Biochemist: This site mixes exposed hydrophobic side chains with several glutamates, so a binder has to cover oily surface without stranding a charge. The target is the ClpS core domain-containing adaptor protein from Bacteroidota, and the binder is a nanobody.

Target: MTFSHADTDELILTEVIEELDSDNTGNVARLIVFNDEHNTFNWVIDCFMQVLNHSEAQAEQLALLIHLKGKATVKTAPKSVLKPFKDSLTDKGLSVIIEEDSGK

Starting nanobody: QVQLQESGGGLVQPGGSLRLSCIASGRTSSLLAMGWFRQVPGKERTFVSGITWKHGTTYYVNSVKGRFTISRDRAKNTVYLQMNSLKPEDTAVYYCAALLYDSPEPYWGQGTQVTVSS

Co-folded model of the target and the binder:
Amino acid sequence: MTFSHADTDELILTEVIEELDSDNTGNVARLIVFNDEHNTFNWVIDCFMQVLNHSEAQAEQLALLIHLKGKATVKTAPKSVLKPFKDSLTDKGLSVIIEEDSGK
Amino acid sequence: QVQLQESGGGLVQPGGSLRLSCIASGRTSSLLAMGWFRQVPGKERTFVSGITWKHGTTYYVNSVKGRFTISRDRAKNTVYLQMNSLKPEDTAVYYCAALLYDSPEPYWGQGTQVTVSS
């Protein structure tokens, strides 16, 4: 397979069953990027497109939102899925955290 | 650098309309977005409306949705804010802002006064 999948190609079903039983079905978390005063919009937009596979329009909207509101959620997924994205964006100089939805 | 020149402010009765304009000059090839903020004396400058330059996506603060319309003319490097159904609480100095792709901070105009009173 596989699957890779994000949509829906079929392959899928033994792989899907394991994903449903695995950490990918864990608690939902949010990847949050904070505004900073030194990264340009070009750089932030490029990071979102390269690391998160956002379209240019999505990346622009998020970069503007981060600037205007101080932070934004750029992806929602289980923590294990977000960790490599967080590490990559951090290595590129962005201020990024994973926030678990802790209902606490 | 980018220079911004606002126009169109003034005194108007409640329920009236004004149209603000802001012309950008200088390094306009890097424009990411333009928009408007407003400030009442003694308070921080607050977001009113914005528009992305390339894609034309518009943003509004909730208190002006349905009353204000932002638009742009890319050939003239100009952003407009049509303000309808004005209320006394819209009274403020309105500042044009421009964001560039290659700068982390906005550029600001000098501001134009909008006064809504009987």

Structural biologist: Every structure and binding outcome here is computed rather than measured. Numbering is sequential along each chain, with no antibody scheme. The nanobody's loops face a largely helical surface that includes the target's Phe41, Glu60, Leu64 and His67. Each variant is made from, and compared with, the best design so far, called the reference.

Biochemist: Does Leu32 to Ile, in CDR1, reduce the binder's affinity?

Structural biologist: Yes, it is predicted to. Leu32 rests on the target's Phe41 and Glu60, whereas the Ile variant has no reliable docking. Branching nearer the backbone may fit poorly here.

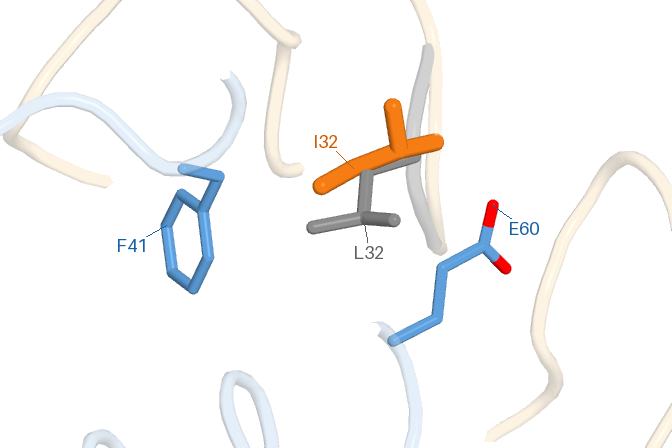
Leu32 to Ile, overlaid on the reference pose near target Phe41 and Glu60, with the old side chain gray, the new one orange and target residues blue. Here and below, any dashes link polar atoms that lie close in one sampled model; the description keeps to bonds found in a majority of the models.

Biochemist: What is the net effect of Tyr59 to Gln in CDR2 with Leu99 to Ile in CDR3?

Structural biologist: Essentially none is predicted, so the reference stands. Gln59 gives up tyrosine's packing on target Leu64 and only grazes Gln61. Ile99 keeps target Phe41 but trades His67 for Leu64. The binder's Leu32 and Ala33 also reach Leu64, perhaps compensating.

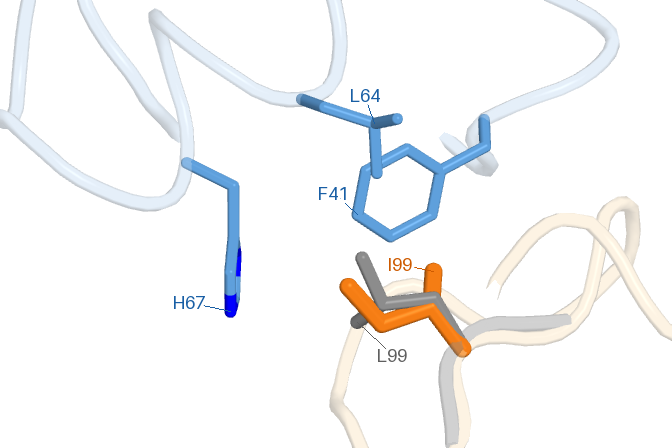
Leu99 to Ile, with target Phe41, Leu64 and His67.

Biochemist: Characterise the effect of His55 to Met, in CDR2.

Structural biologist: Unfavourable: modelled binding suffers. His55 touches target Ala57 and hydrogen-bonds to Glu60, while the Met variant finds no convincing pose. A flexible chain may be a poor substitute for a ring.

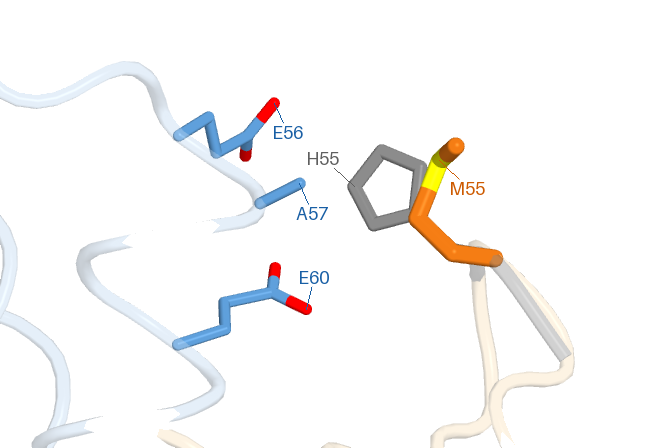
His55 to Met, overlaid on the reference pose near target Glu56, Ala57 and Glu60.

Biochemist: What would you anticipate from His55 to Phe?

Structural biologist: A predicted improvement, making this the new reference. The hydrogen bond goes, but the ring lies across target Glu56, Ala57 and Glu60. Glutamate's methylene groups offer nonpolar surface, which probably suits a broad hydrophobic ring. The binder's Thr57 also gains a hydrogen bond to target Gln61, and Ala33 meets Leu64.

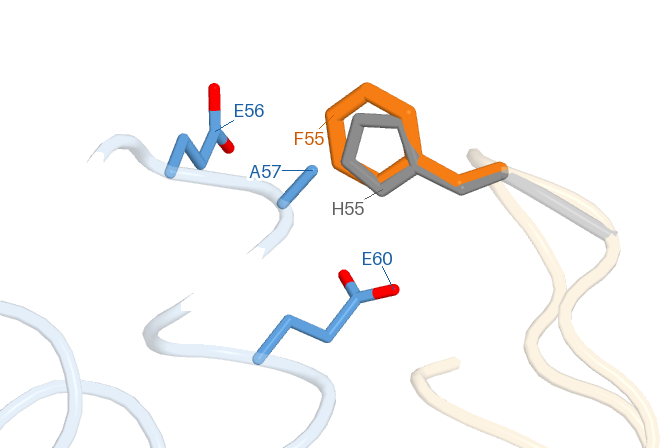
His55 to Phe, with target Glu56, Ala57 and Glu60.

Biochemist: How is binding affected by Pro106 to Glu, in CDR3?

Structural biologist: Very positively, in the prediction, and Glu106 joins the reference. Proline has no stable contact, whereas glutamate packs against target His67 and hydrogen-bonds to it as the pose shifts. A carboxylate is a good partner for histidine, though removing proline may also free the loop.

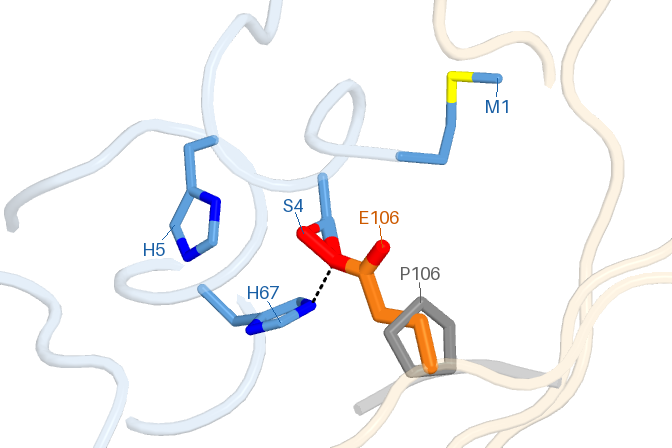
Pro106 to Glu, with target Met1, Ser4, His5 and His67.

Biochemist: Does Asp102 to Pro, also in CDR3, reduce affinity?

Structural biologist: Yes, sharply, by the prediction. Asp102 only brushes target Thr40 and Asn42, yet the variant has no dependable pose. Proline may distort the neighbouring binder residue, Tyr101, whose backbone hydrogen-bonds to that of target Phe41 and Asn42.

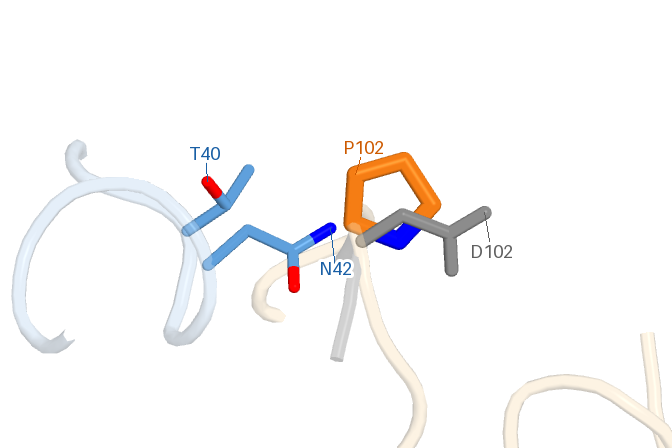
Asp102 to Pro, overlaid on the reference pose near target Thr40 and Asn42.

Biochemist: What is the net effect of taking Phe55 back to His?

Structural biologist: A net loss in predicted binding. The pose moves, and histidine keeps target Ala57 without covering Glu56 or Glu60. Phenylalanine's advantage thus holds with Glu106 present.

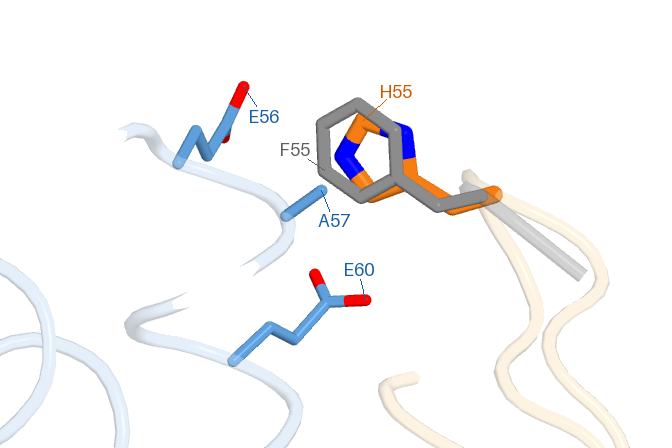
Phe55 to His, with target Glu56, Ala57 and Glu60.

Biochemist: Characterise the effect of Thr52 to Tyr, in CDR2.

Structural biologist: Unfavourable, as computed. Tyrosine retains threonine's hydrogen bond to target Glu60 and adds packing on Glu60, Gln61 and Leu64. But the binder shifts: although its Lys54 gains a salt bridge to Glu60, its Phe55 leaves Glu56 and Ala57, and its Leu32 leaves Glu60. The extra bulk seems to displace useful neighbours.

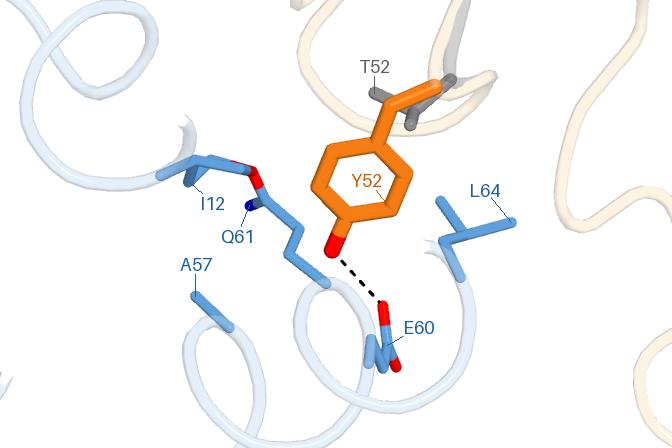
Thr52 to Tyr, with target Glu60, Gln61 and Leu64.

Biochemist: What would you anticipate from Ala33 to Val, in CDR1?

Structural biologist: A predicted decline. Both touch target Leu64, but with valine the pose changes. New contacts form near the target's N-terminus, while the binder's Phe47 loses Leu68, and its Thr57 and Tyr59 lose their hydrogen bonds to Gln61. There may be room for little beyond a methyl group.

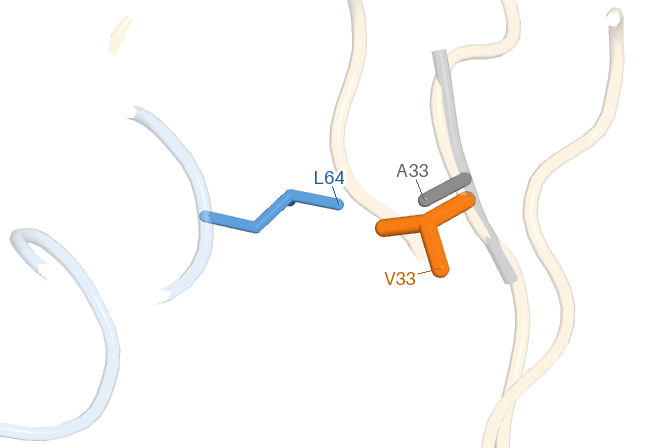
Ala33 to Val, with target Leu64.

Biochemist: How is binding affected by Phe55 to Pro?

Structural biologist: Very negatively, in the model. The ring covering target Glu56, Ala57 and Glu60 is gone, and no credible pose emerges. Proline probably lacks the reach and may also bend CDR2.

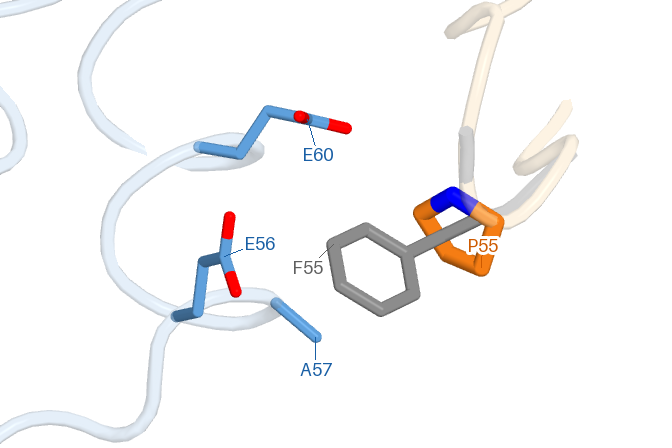
Phe55 to Pro, overlaid on the reference pose near target Glu56, Ala57 and Glu60.

Biochemist: Does Tyr101 to Leu reduce affinity?

Structural biologist: No, predicted affinity stays about level, and the reference keeps Tyr. In a shifted pose, leucine loses target Ile45 and Glu60 but preserves the packing on Asn42 and the backbone bonds to Phe41 and Asn42. Contacts with Gln61 weaken, and those with Leu64 are rearranged. The backbone pairing may matter more than the phenol.

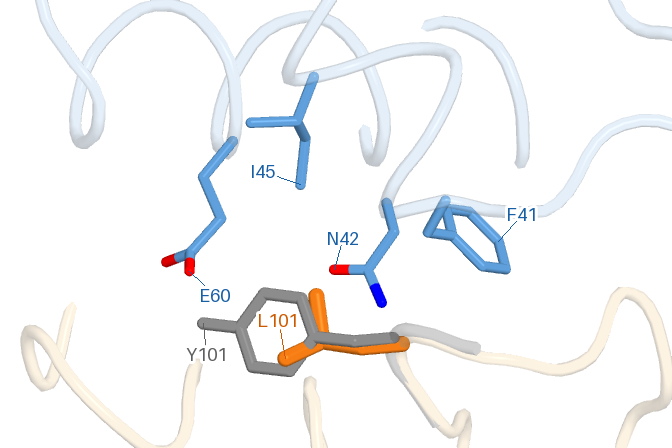
Tyr101 to Leu, with target Phe41, Asn42, Ile45 and Glu60.

Biochemist: What is the net effect of Leu32 to Glu with Tyr59 to Leu?

Structural biologist: A large predicted loss. Glu32 still touches target Phe41 and Glu60, but puts like charges together. Leu59 keeps target Leu64 without tyrosine's hydrogen bond to the Gln61 backbone. The pose shifts, loosening the binder's Thr57 and Tyr101. Repulsion is a plausible cause, but neither edit is isolated.

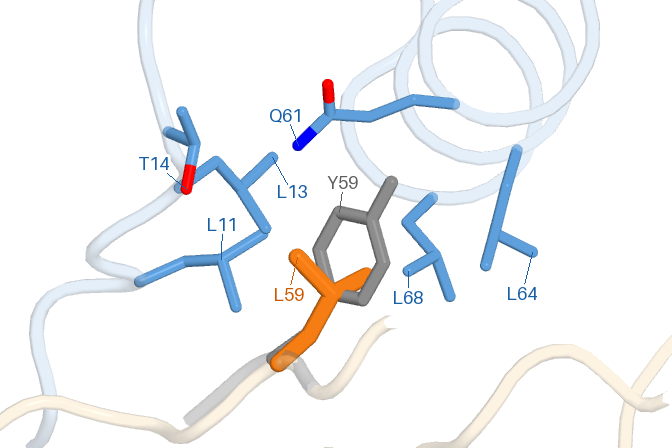
Tyr59 to Leu, with target Gln61, Leu64 and Leu68.

Biochemist: Characterise the effect of Phe55 to Leu with Glu106 to Trp.

Structural biologist: Strongly unfavourable, as modelled. Leu55 retains only target Ala57. Trp106 still hydrogen-bonds to His67 and extends to Leu68, but the binder moves, its Phe47 leaving Leu68 and its Thr57 leaving Gln61. Either edit could be responsible.

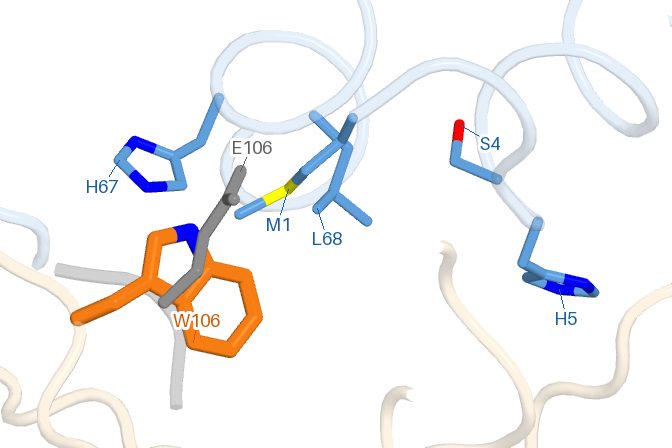
Glu106 to Trp, with target His67 and Leu68.

Biochemist: What would you anticipate from Glu106 to Lys?

Structural biologist: A decline in predicted binding. Lysine also packs on target His67 and hydrogen-bonds to it, but the pose shifts, costing the binder's Thr57 its bond to Gln61 and its Tyr101 the packing on Glu60. A hydrogen bond alone seems insufficient; negative charge may suit this mostly acidic target's histidine better.

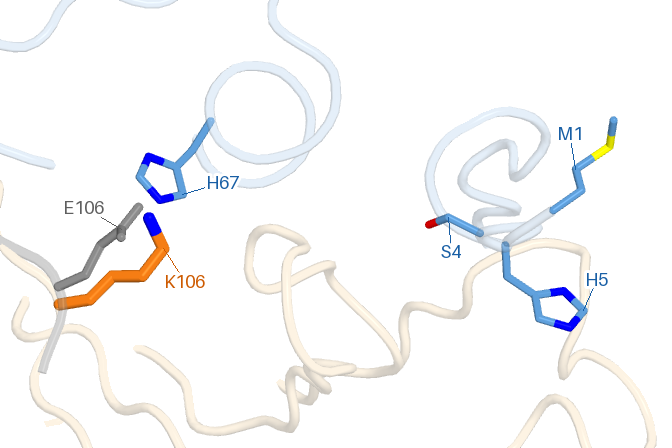
Glu106 to Lys, with target Met1, Ser4, His5 and His67.

Biochemist: How is binding affected by Thr57 to Ser, in CDR2?

Structural biologist: It isn't, really, in the prediction, so Thr stays. Serine keeps both the hydrogen bond and the packing with target Gln61, suggesting that the methyl group is dispensable.

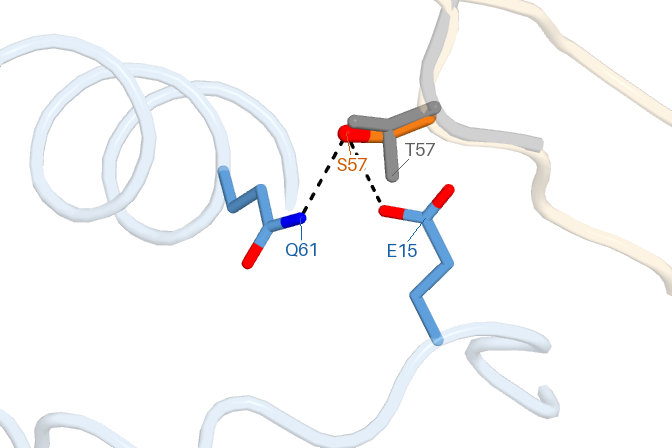
Thr57 to Ser, with target Glu15 and Gln61.

Biochemist: Does Lys54 to Ala with Phe55 to Asn reduce affinity?

Structural biologist: Yes, the predicted drop is large. The pair removes both the salt bridge to target Glu56 and the aromatic cover beside it, leaving no trustworthy pose. Their separate costs are unknown.

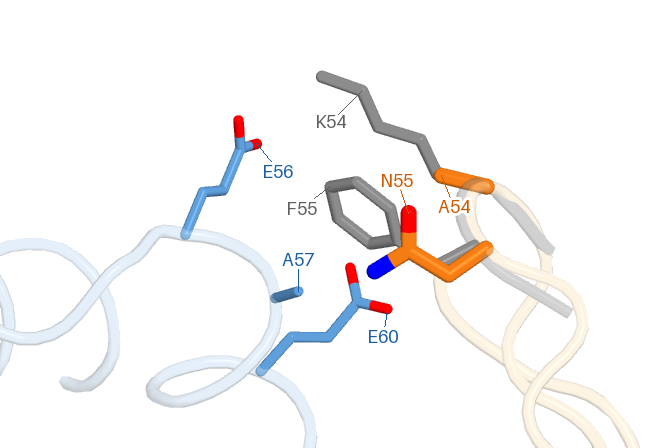
Lys54 to Ala and Phe55 to Asn, overlaid on the reference pose near target Glu56, Ala57 and Glu60.

Biochemist: What is the net effect of Ala33 to Glu with Tyr101 to His?

Structural biologist: A heavy loss in computed binding. Glu33 sets a charge against target Leu64, where alanine has just a methyl. His101 keeps the backbone pairing and adds a bond to Asn42, but loses Ile45 and Glu60. The binder shifts, its Phe47 and Thr57 losing Leu68 and Gln61. Crowding at 33 would fit the valine result, though both edits may contribute.

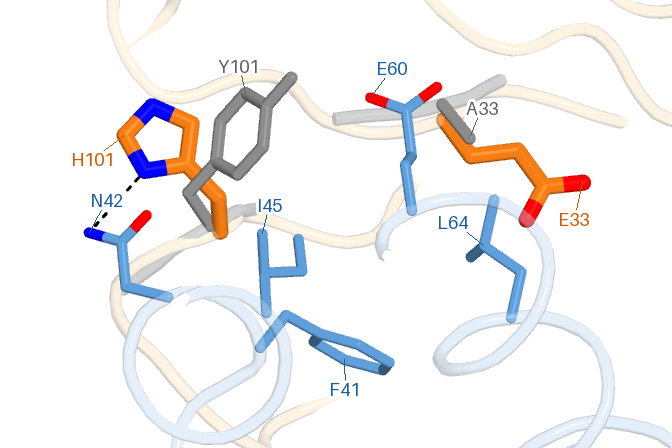
Ala33 to Glu and Tyr101 to His, with target Phe41, Asn42, Ile45, Glu60 and Leu64.

Biochemist: Characterise the effect of Leu32 to Phe with Glu105 to Arg, in CDR3.

Structural biologist: Strongly favourable in the prediction, and both enter the reference. Phe32 keeps target Phe41 and Glu60 and also reaches Ile45 and Leu64, apparently filling the space between helices. The binder's Lys54 gains packing on Glu56. Neither Glu105 nor Arg105 holds a stable contact, although positive charge could help at a distance on an acidic target. The credit cannot be divided.

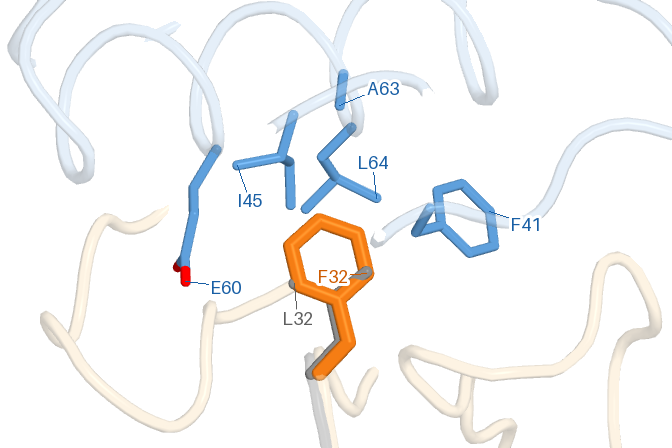
Leu32 to Phe, with target Phe41, Ile45, Glu60, Ala63 and Leu64.

Biochemist: What would you anticipate from Thr52 to Ile with Glu106 to Leu?

Structural biologist: A steep predicted decline. Thr52 only skims target Glu60 and Leu64 in this reference, while isoleucine presses on both and on Gln61. Leu106 touches His67 but cannot hydrogen-bond to it, and the binder's Lys54 loses its packing on Glu56. Bulk at 52 and the missing carboxylate are both suspects.

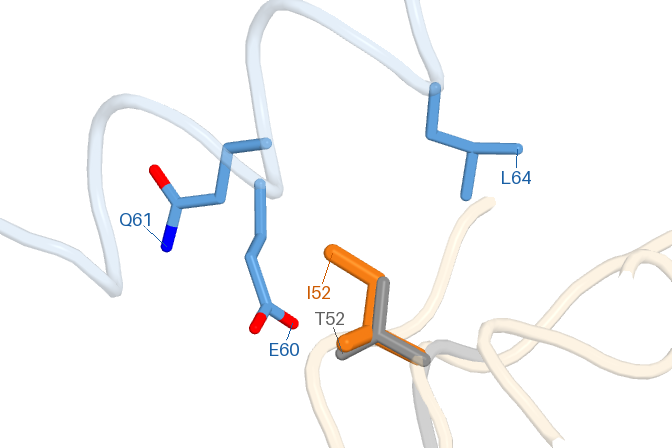
Thr52 to Ile, with target Glu60, Gln61 and Leu64.

Biochemist: Which design comes out best overall?

Structural biologist: The one carrying Leu32 to Phe, His55 to Phe, Glu105 to Arg and Pro106 to Glu. It is predicted to bind far better than the start, with a confidently modelled interface.

Final nanobody: QVQLQESGGGLVQPGGSLRLSCIASGRTSSLFAMGWFRQVPGKERTFVSGITWKFGTTYYVNSVKGRFTISRDRAKNTVYLQMNSLKPEDTAVYYCAALLYDSPREYWGQGTQVTVSS

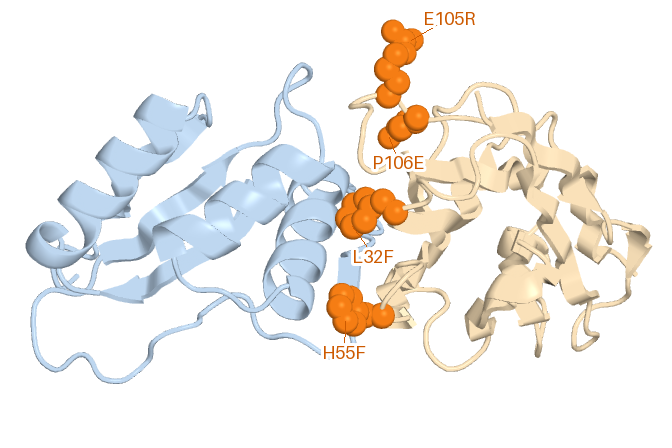
The whole final complex, with the target pale blue, the binder pale orange and side chains that differ from the start as orange spheres.

Biochemist: So what does this target want from a binder?

Structural biologist: The predictions favour an aromatic ring at binder position 55, over target Glu56, Ala57 and Glu60, and a carboxylate at 106, against His67. They also favour Phe32 among target Phe41, Ile45, Glu60 and Leu64, though that evidence comes paired with Arg105. Position 101 supplies backbone bonds to target Phe41 and Asn42 and tolerates leucine, while a small hydroxyl side chain at 57 serves Gln61. The best model also keeps the salt bridge from binder Lys54 to target Glu56 and lays framework residues 60 to 65 along target Asp9 to Ile12, though no variant isolates those contributions.

The predictions argue against enlarging binder positions 33 and 52, and against isoleucine at 32, lysine at 106 or proline at 55 or 102. Less certainly, they discourage an acid at 32, beside target Glu60. Added contact appears to help only when the neighbouring interactions survive.